Q: The target is the bacterial His-Xaa-Ser system protein HxsD: MTTSMSDVVVVFSASVQSLGALQEAAYRLIGQASCHIDESDGRYVCRLSPSHLQIDGDELRTHFLNLVTDENLREKVGRETGRLRDVIVALAFGSLAERE

The starting binder is a nanobody, numbered sequentially along its chain: EVQLVESGGGLVQAGGSLRLFCAASGFTFPPEVFAWLRQAPGKRREWVAYITIGGGTVYADSVRDRFTISRDNAKNTVSLQMNSLKPEDTAIYFCAADENATLRGGILTFVLNHWGQGTQVTVSS

Backbone model:
């Protein structure tokens, strides 16, 4: 009846943490843990359930937080590249608008 | 040794109320987080509510405005007031705790290492 498994819960503010980065981090944990991300009251509540009894909850927590950090950085790099692309498109589109 | 014991479950009609209690013992310090989770037959366990030692609360959307979590740090108890109960609330309710929760950079983390045996709540239509 009782299975001793350590659920890891990490709660983020949705105003500063993107859902996409959380989903990508959770995906990278397939095989170690299942992750359920609930949005409630302006927060993302991530619950990580280890797939195996040997998985240490503190190690899983640290691993997930590192993955989230990595995915946040990946998004930042993507936004900066996209901002340059958007500026180039805006300058080109603005030039066309001025001709009119 | 750490022990969590739930009580207050039972059978109630839809629209009714129940109050669950959880008594914690064996902790060196009051747990940083108490949580209630529930598991309905054939479904995965889901979180219901969390409460920090400082009184901060977070609720699942499905229970917000109907359930209230509270704790008594002097007695190491946590309770869950459940109002306007629905048949969908039928589940085994588990109390859980963590004494080592951290809040860092606006991120709350905890590990639910300590669990009670659960108490059955059945809501009839």
């Amino acid at each position: 009846m009782t299975t001793s498994m350590s659920d890891v819960v990490v709660v983020f503010s949705a105003s500063v943490q993107s859902l996409g980065a959380l989903q990508e981090a959770a995906y990278r944990l397939i095989g170690q843990a299942s992750c359920h991300i609930d949005e409630s009251d302006g927060r993302y509540v991530c619950r990580l359930s280890p797939s195996h009894l040997q998985i240490d909850g503190d190690e899983l927590r640290t691993h997930f937080l590192n993955l989230v950090t990595d995915e946040n950085l990946r998004e930042k790099v993507g936004r900066e590249t996209g901002r340059l692309r958007d500026v180039i498109v805006a300058l080109a589109f603005g030039s066309l608008a001025e001709r009119e | 040794e750490v022990q969590l014991v739930e009580s207050g479950g039972g059978l109630v009609q839809a629209g009714g109320s129940l109050r669950l209690f959880c008594a914690a013992s064996g902790f060196t310090f009051p747990p940083e987080v108490f949580a209630w989770l529930r598991q309905a037959p054939g479904k995965r366990r889901e979180w219901v509510a969390y409460i920090t030692i400082g009184g901060g609360t977070v609720y699942a959307d499905s229970v917000r405005d109907r359930f209230t979590i509270s704790r008594d740090n002097a007695k190491n108890t946590v309770s869950l007031q459940m109002n306007s109960l629905k048949p969908e609330d039928t589940a085994i309710y588990f109390c859980a705790a963590d004494e080592n929760a951290t809040l860092r950079g606006g991120i709350l983390t905890f590990v639910l290492n300590h669990w009670g045996q659960g108490t059955q709540v059945t809501v009839s239509s």

Where do they meet?

A: The binder's CDR3 runs alongside a target strand, with binder L108, F110 and L112 making backbone hydrogen bonds to target V11, V9 and D7. Between them, binder T109 and V111 reach toward a target helix carrying G57, D58, R61 and L65. The framework and CDR2 cover a neighbouring target patch around H36, D38, S40 and V45. All structures and binding effects here are computed predictions rather than measurements.

Q: Is the binder swap F110Y likely to hurt the interaction?

A: Yes, it is predicted to hurt. Binder F110 rests against target V9, whereas the tyrosine variant cannot be placed reliably. The added hydroxyl may be a poor match for that nonpolar surface.

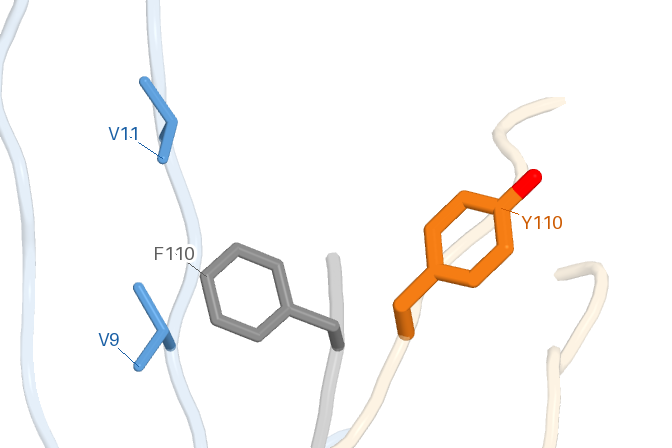
F110Y is overlaid on the earlier pose near target V9 and V11, with the old side chain gray, the new one orange and target residues blue. Each close-up shows one of several predicted models, with close polar atoms joined by dashes; some don't hold up in repeat predictions, and the text doesn't count them.

Q: What's the verdict on T109L?

A: Unfavourable, with weaker predicted binding. In CDR3, T109 fits against target V10, R61 and L65, between strand and helix. Leucine yields no dependable pose, so its extra bulk and missing hydroxyl are only possible explanations.

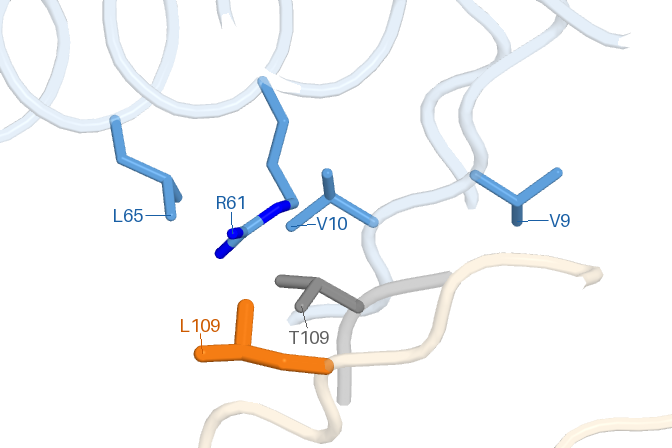
T109L is shown with target V9, V10, R61 and L65.

Q: Is the T109W variant an improvement or a regression?

A: A predicted regression. Threonine's contacts with target V10, R61 and L65 give way to an uncertain arrangement. As with leucine, the side chain may be too large for this spot.

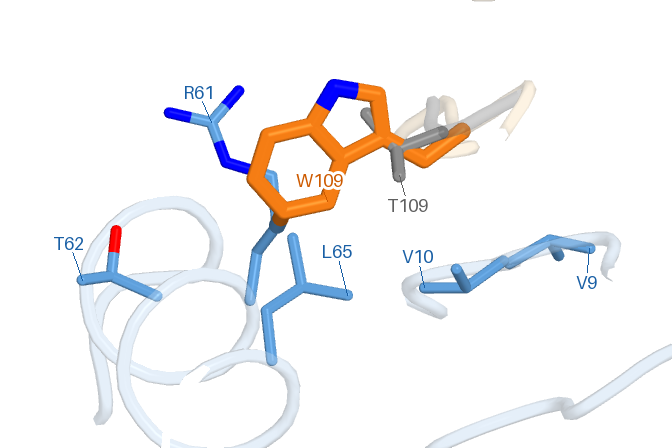
T109W is shown with target V10, R61, T62 and L65.

Q: What's the binding verdict on V111I?

A: Favourable: stronger predicted binding makes this the best design so far. The CDR3 valine touches target V8 and G57, while isoleucine touches G57 and D58. One extra carbon plausibly fills the space beside the helix better. The gain comes although binder R45 loses its salt bridge to target D7.

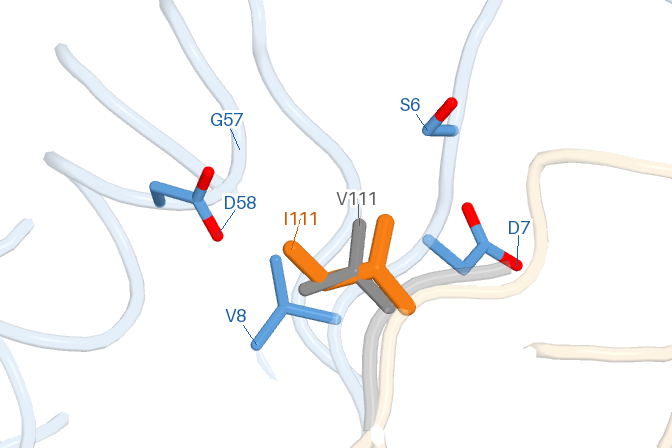
V111I is shown with target V8, G57 and D58.

Q: With I111 in place, is D98A likely to hurt?

A: No, it is predicted to help greatly, and it is carried forward. Neither side chain at this CDR3 position keeps contact with the target. Elsewhere, relative to the preceding design, binder L37 gains packing against target R47, and binder W115 against target D7. Removing the charge may let the loop settle differently, but the contacts do not establish the cause.

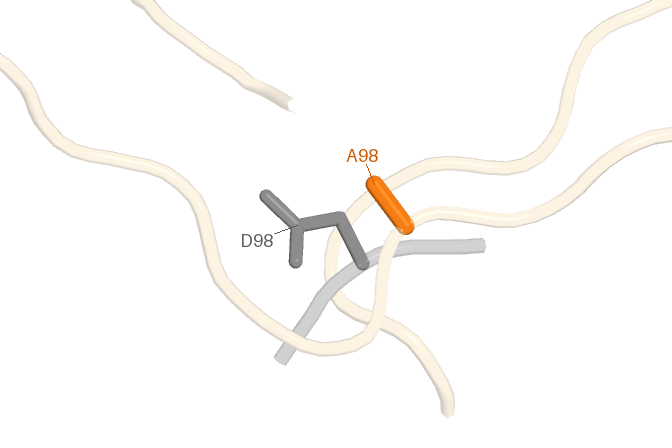
D98A is shown with no target residue close enough to draw.

Q: What's the verdict on T57Y, in CDR2?

A: Neutral. Predicted binding is about the same, so binder T57 stays. Neither threonine nor tyrosine engages the target consistently, which suggests the added ring has nothing to lean on.

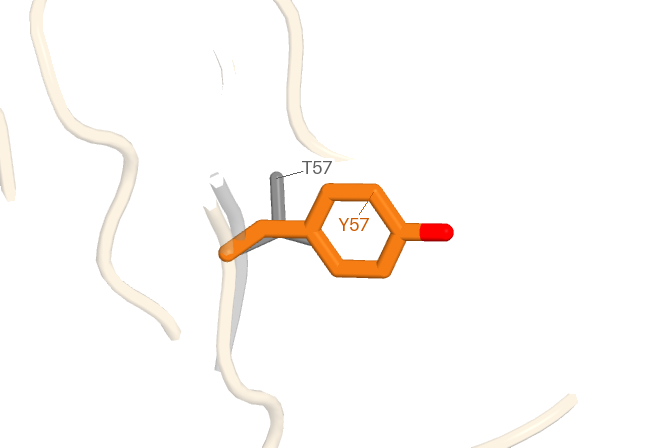
T57Y is shown with no target residue in drawing range.

Q: Does L112H improve on the best design so far, or fall behind it?

A: It falls far behind in predicted binding. L112 in CDR3 pairs its backbone with target D7 and lies against D7 and V9. The histidine variant has no trustworthy pose; its polar ring may be a poor substitute for leucine over the target valine.

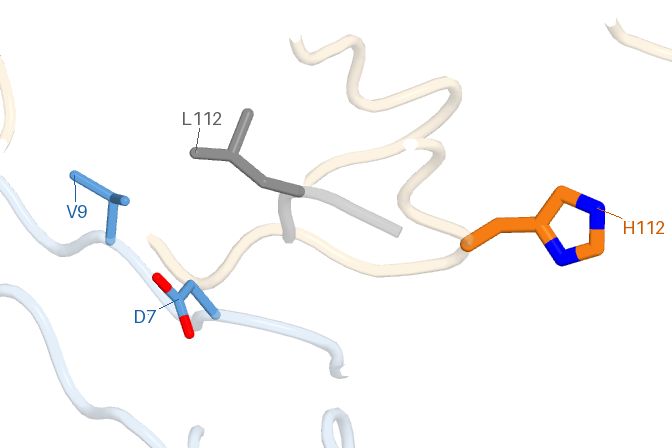
L112H is overlaid on the earlier pose beside target D7 and V9.

Q: What's the binding verdict on L108H together with I111P?

A: Unfavourable: much weaker predicted binding. Binder L108 pairs with and covers target V11, while binder I111 now contacts target S6, V8, G57 and D58. The variant's placement is unresolved. Histidine adds polarity, and proline could distort the CDR3 strand, but neither swap can be blamed separately.

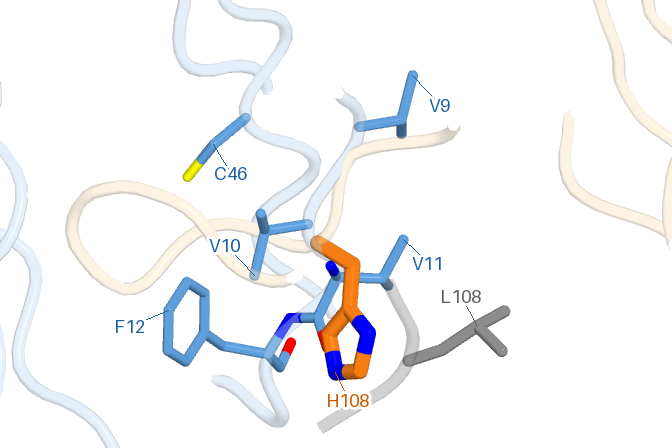
L108H is overlaid on the earlier pose near target V9, V10, V11 and F12.

Q: Would L112D be likely to hurt the interaction?

A: Yes, the predicted loss is large. Leucine's contacts with target D7 and V9 have no reliable counterpart in this variant. Aspartate would put a negative charge near target D7 and, like histidine, remove nonpolar cover from V9.

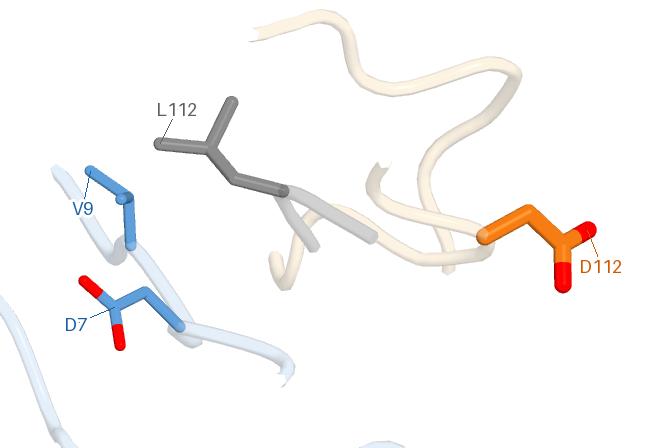
L112D is overlaid on the earlier pose beside target D7 and V9.

Q: What's the verdict on N113R?

A: Favourable: predicted binding improves, and the swap is kept. The CDR3 asparagine only grazes target S6, whereas arginine forms a salt bridge with target D58. Its length and positive charge appear to suit this acidic spot on the helix.

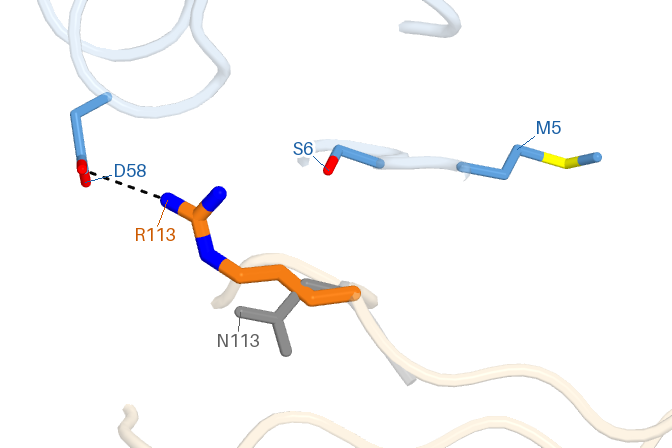
N113R is shown with target M5, S6 and D58.

Q: Is the variant combining F110W and R113S an improvement or a regression?

A: A large predicted regression. Tryptophan keeps the backbone bond and packing with target V9 and also reaches V11. Serine, however, trades the salt bridge to target D58 for a faint touch on S6. Binder W47 also loses packing against target S40, and binder I111 against target V8. The missing bridge is a plausible contributor, though tryptophan's own effect is not isolated.

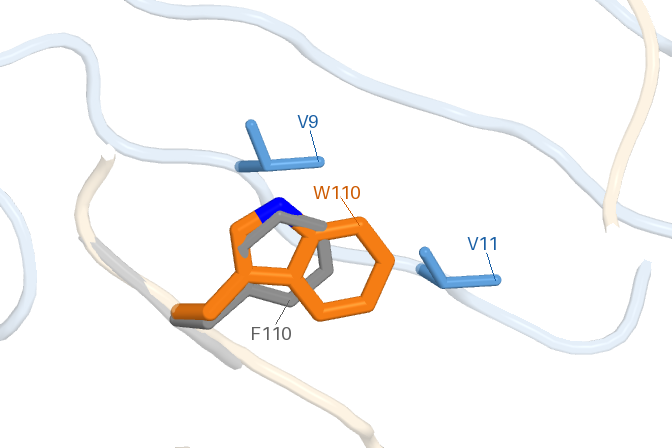
F110W is shown with target V9 and V11.

Q: What's the binding verdict on V58L plus I107N?

A: Favourable: predicted binding is stronger, and both swaps join the best design so far. In CDR2, V58 rests on target R43, while leucine lightly brushes target V11, S40, D41 and V45. In CDR3, position 107 lies against target F12 before and after.

Elsewhere, binder T109 gains a hydrogen bond to the backbone of target V9. Binder R104 comes to rest on target L65, although it also approaches the like charge of target R61. The loop may be seated better, but the credit cannot be divided between the swaps.

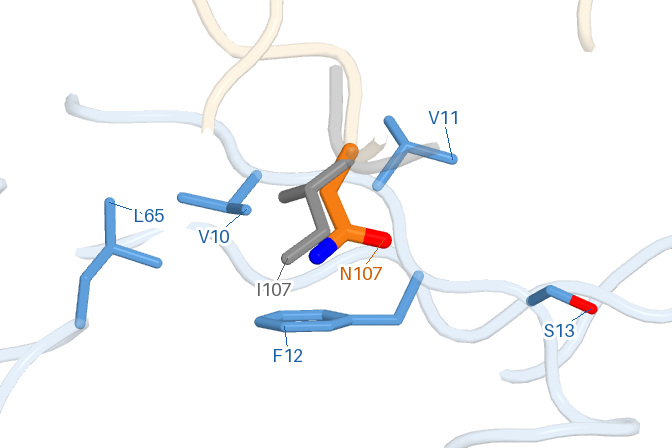
I107N is shown with target V11, F12, S13 and L65.

Q: Are F110M and I111Y together likely to hurt?

A: Yes, they are predicted to hurt badly. Binder F110 sits on target V9, and binder I111 nestles among target S6, V8, G57, D58 and R61. No convincing pose emerges with both replaced. Tyrosine may crowd that space, and flexible methionine may cover the valine less well, but their effects are entangled.

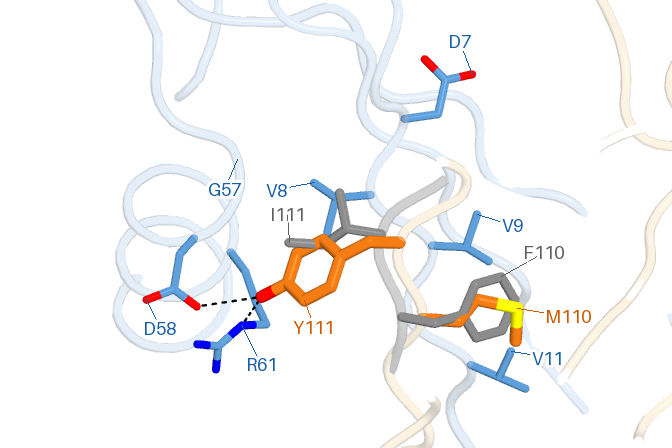
I111Y and F110M are shown with target V8, V9, G57, D58 and R61.

Q: What's the verdict on I111R?

A: Unfavourable, with far weaker binding expected. Isoleucine fills the gap between target V8 and the helix, while the arginine variant cannot be positioned with confidence. A long, charged side chain probably fits that gap poorly, even with target D58 nearby.

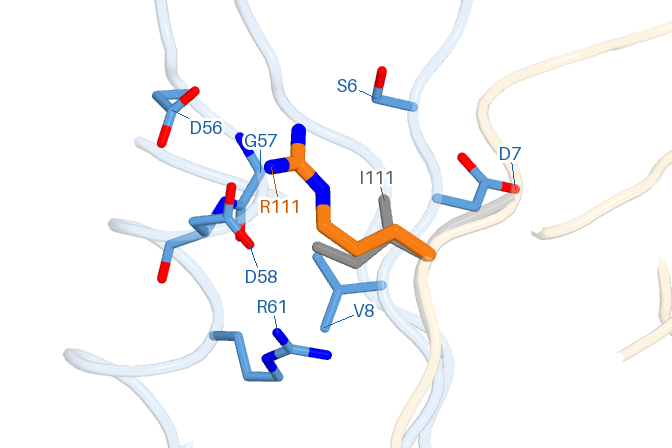
I111R is overlaid on the earlier pose near target V8, G57, D58 and R61.

Q: In terms of binding, is R113Y an improvement or a regression?

A: A large regression, as modelled. Tyrosine leans on target S6 in place of arginine's salt bridge to D58. Binder L112 gains packing against target D7, but binder T109 loses its hydrogen bond to target V9 and its packing on R61. This single swap supports the idea that position 113 benefits from reaching the target aspartate with a positive charge.

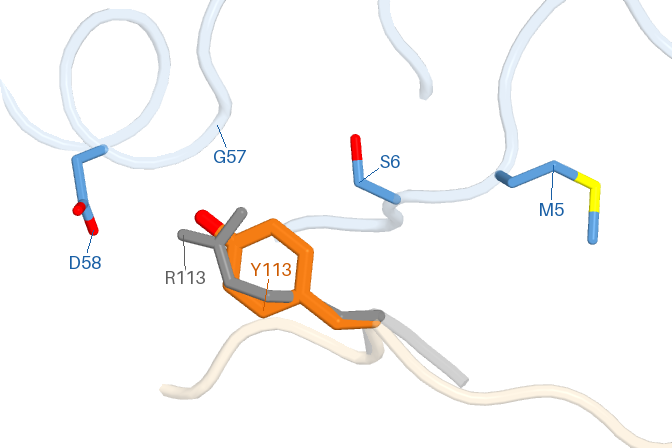
R113Y is shown with target M5, S6, G57 and D58.

Q: What's the binding verdict on N107D with T109S?

A: Unfavourable: weaker predicted binding. Aspartate still touches target F12. Serine keeps target V10 but lacks threonine's hydrogen bonds to the V9 backbone and R61, as well as its packing on R61. Binder I111 loses target V8, and binder R104 is no longer close to target R61. Threonine's methyl group may help orient its hydroxyl, though the new charge at binder position 107 could also matter.

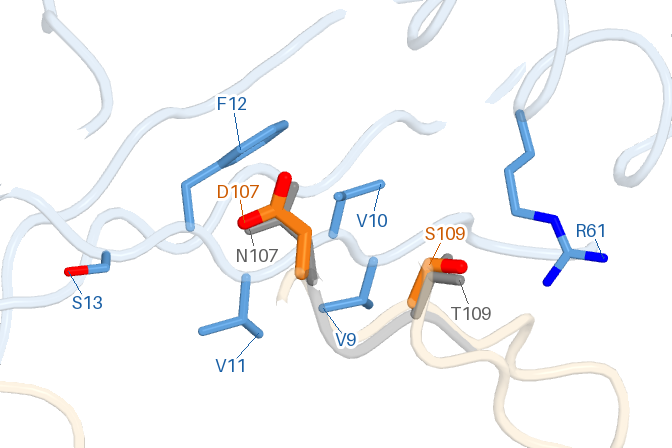
T109S and N107D are shown with target V9, V10, F12 and R61.

Q: Is V33I, in CDR1, likely to hurt the interaction?

A: No, it is predicted to stay about the same, and binder V33 remains. Neither residue makes a lasting target contact, so the extra carbon presumably adds little to the interface.

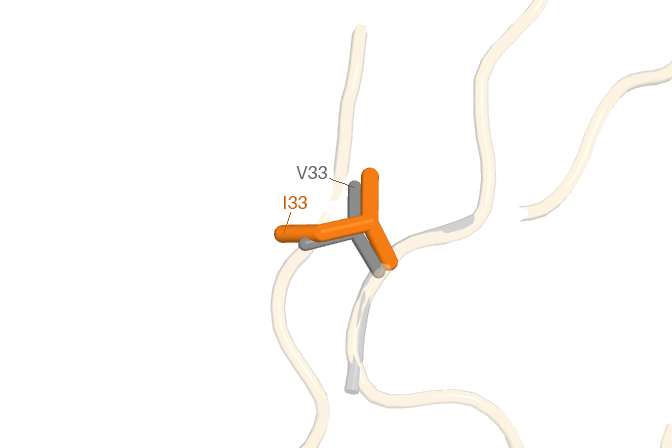
V33I is shown with no target residue near enough to draw.

Q: What's the verdict on I111E?

A: Unfavourable, with much weaker predicted binding. Glutamate still touches target S6 and V8 and adds a hydrogen bond to S6, but it loses isoleucine's helix packing and brings a negative charge near target D58. Binder R113 loses its bridge to that aspartate, and binder T109 its bond to target V9. Repulsion and poorer packing probably both contribute.

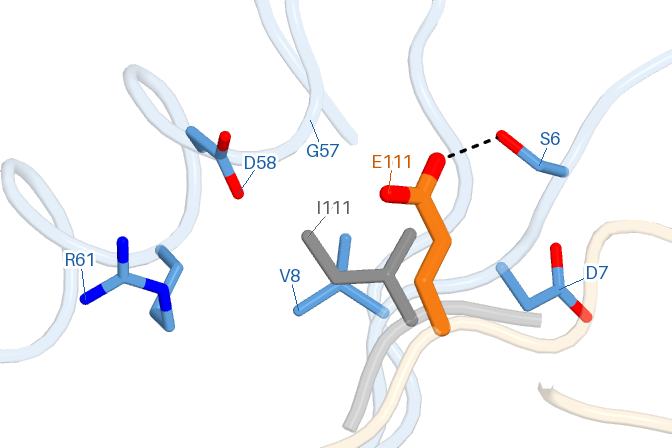
I111E is shown with target S6, V8, G57, D58 and R61.

Q: Which design ranks best overall?

A: The one carrying V58L, D98A, I107N, V111I and N113R. Its interface is modelled with confidence, and its predicted binding is far better than the start's.

Its sequence is: EVQLVESGGGLVQAGGSLRLFCAASGFTFPPEVFAWLRQAPGKRREWVAYITIGGGTLYADSVRDRFTISRDNAKNTVSLQMNSLKPEDTAIYFCAAAENATLRGGNLTFILRHWGQGTQVTVSS

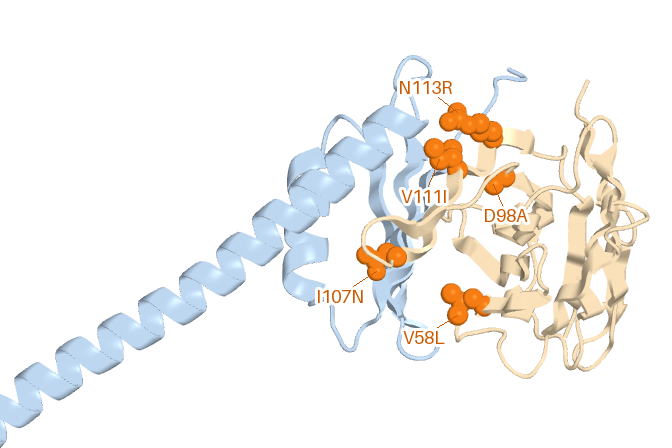
The whole final complex is shown with the target pale blue, the binder pale orange and side chains that differ from the start as orange spheres.

Q: So what does this target want from a binder?

A: The predictions favour a CDR3 that pairs with target D7, V9 and V11 through its backbone, with nonpolar side chains at binder L108, F110 and L112. Facing the helix, they favour a compact, hydrogen-bonding threonine at binder position 109, isoleucine at 111, and arginine at 113 to reach target D58. Binder W47, Y50, Y59, D61 and R64 hold the neighbouring target patch around D38, S40 and V45. The predictions also prefer alanine to aspartate at binder position 98, despite no steady contact, and favour binder L58 and N107 as a pair.

They argue against bulky replacements at binder position 109, tyrosine at 110, either charge at 111, histidine or aspartate at 112, and giving up the salt bridge at 113.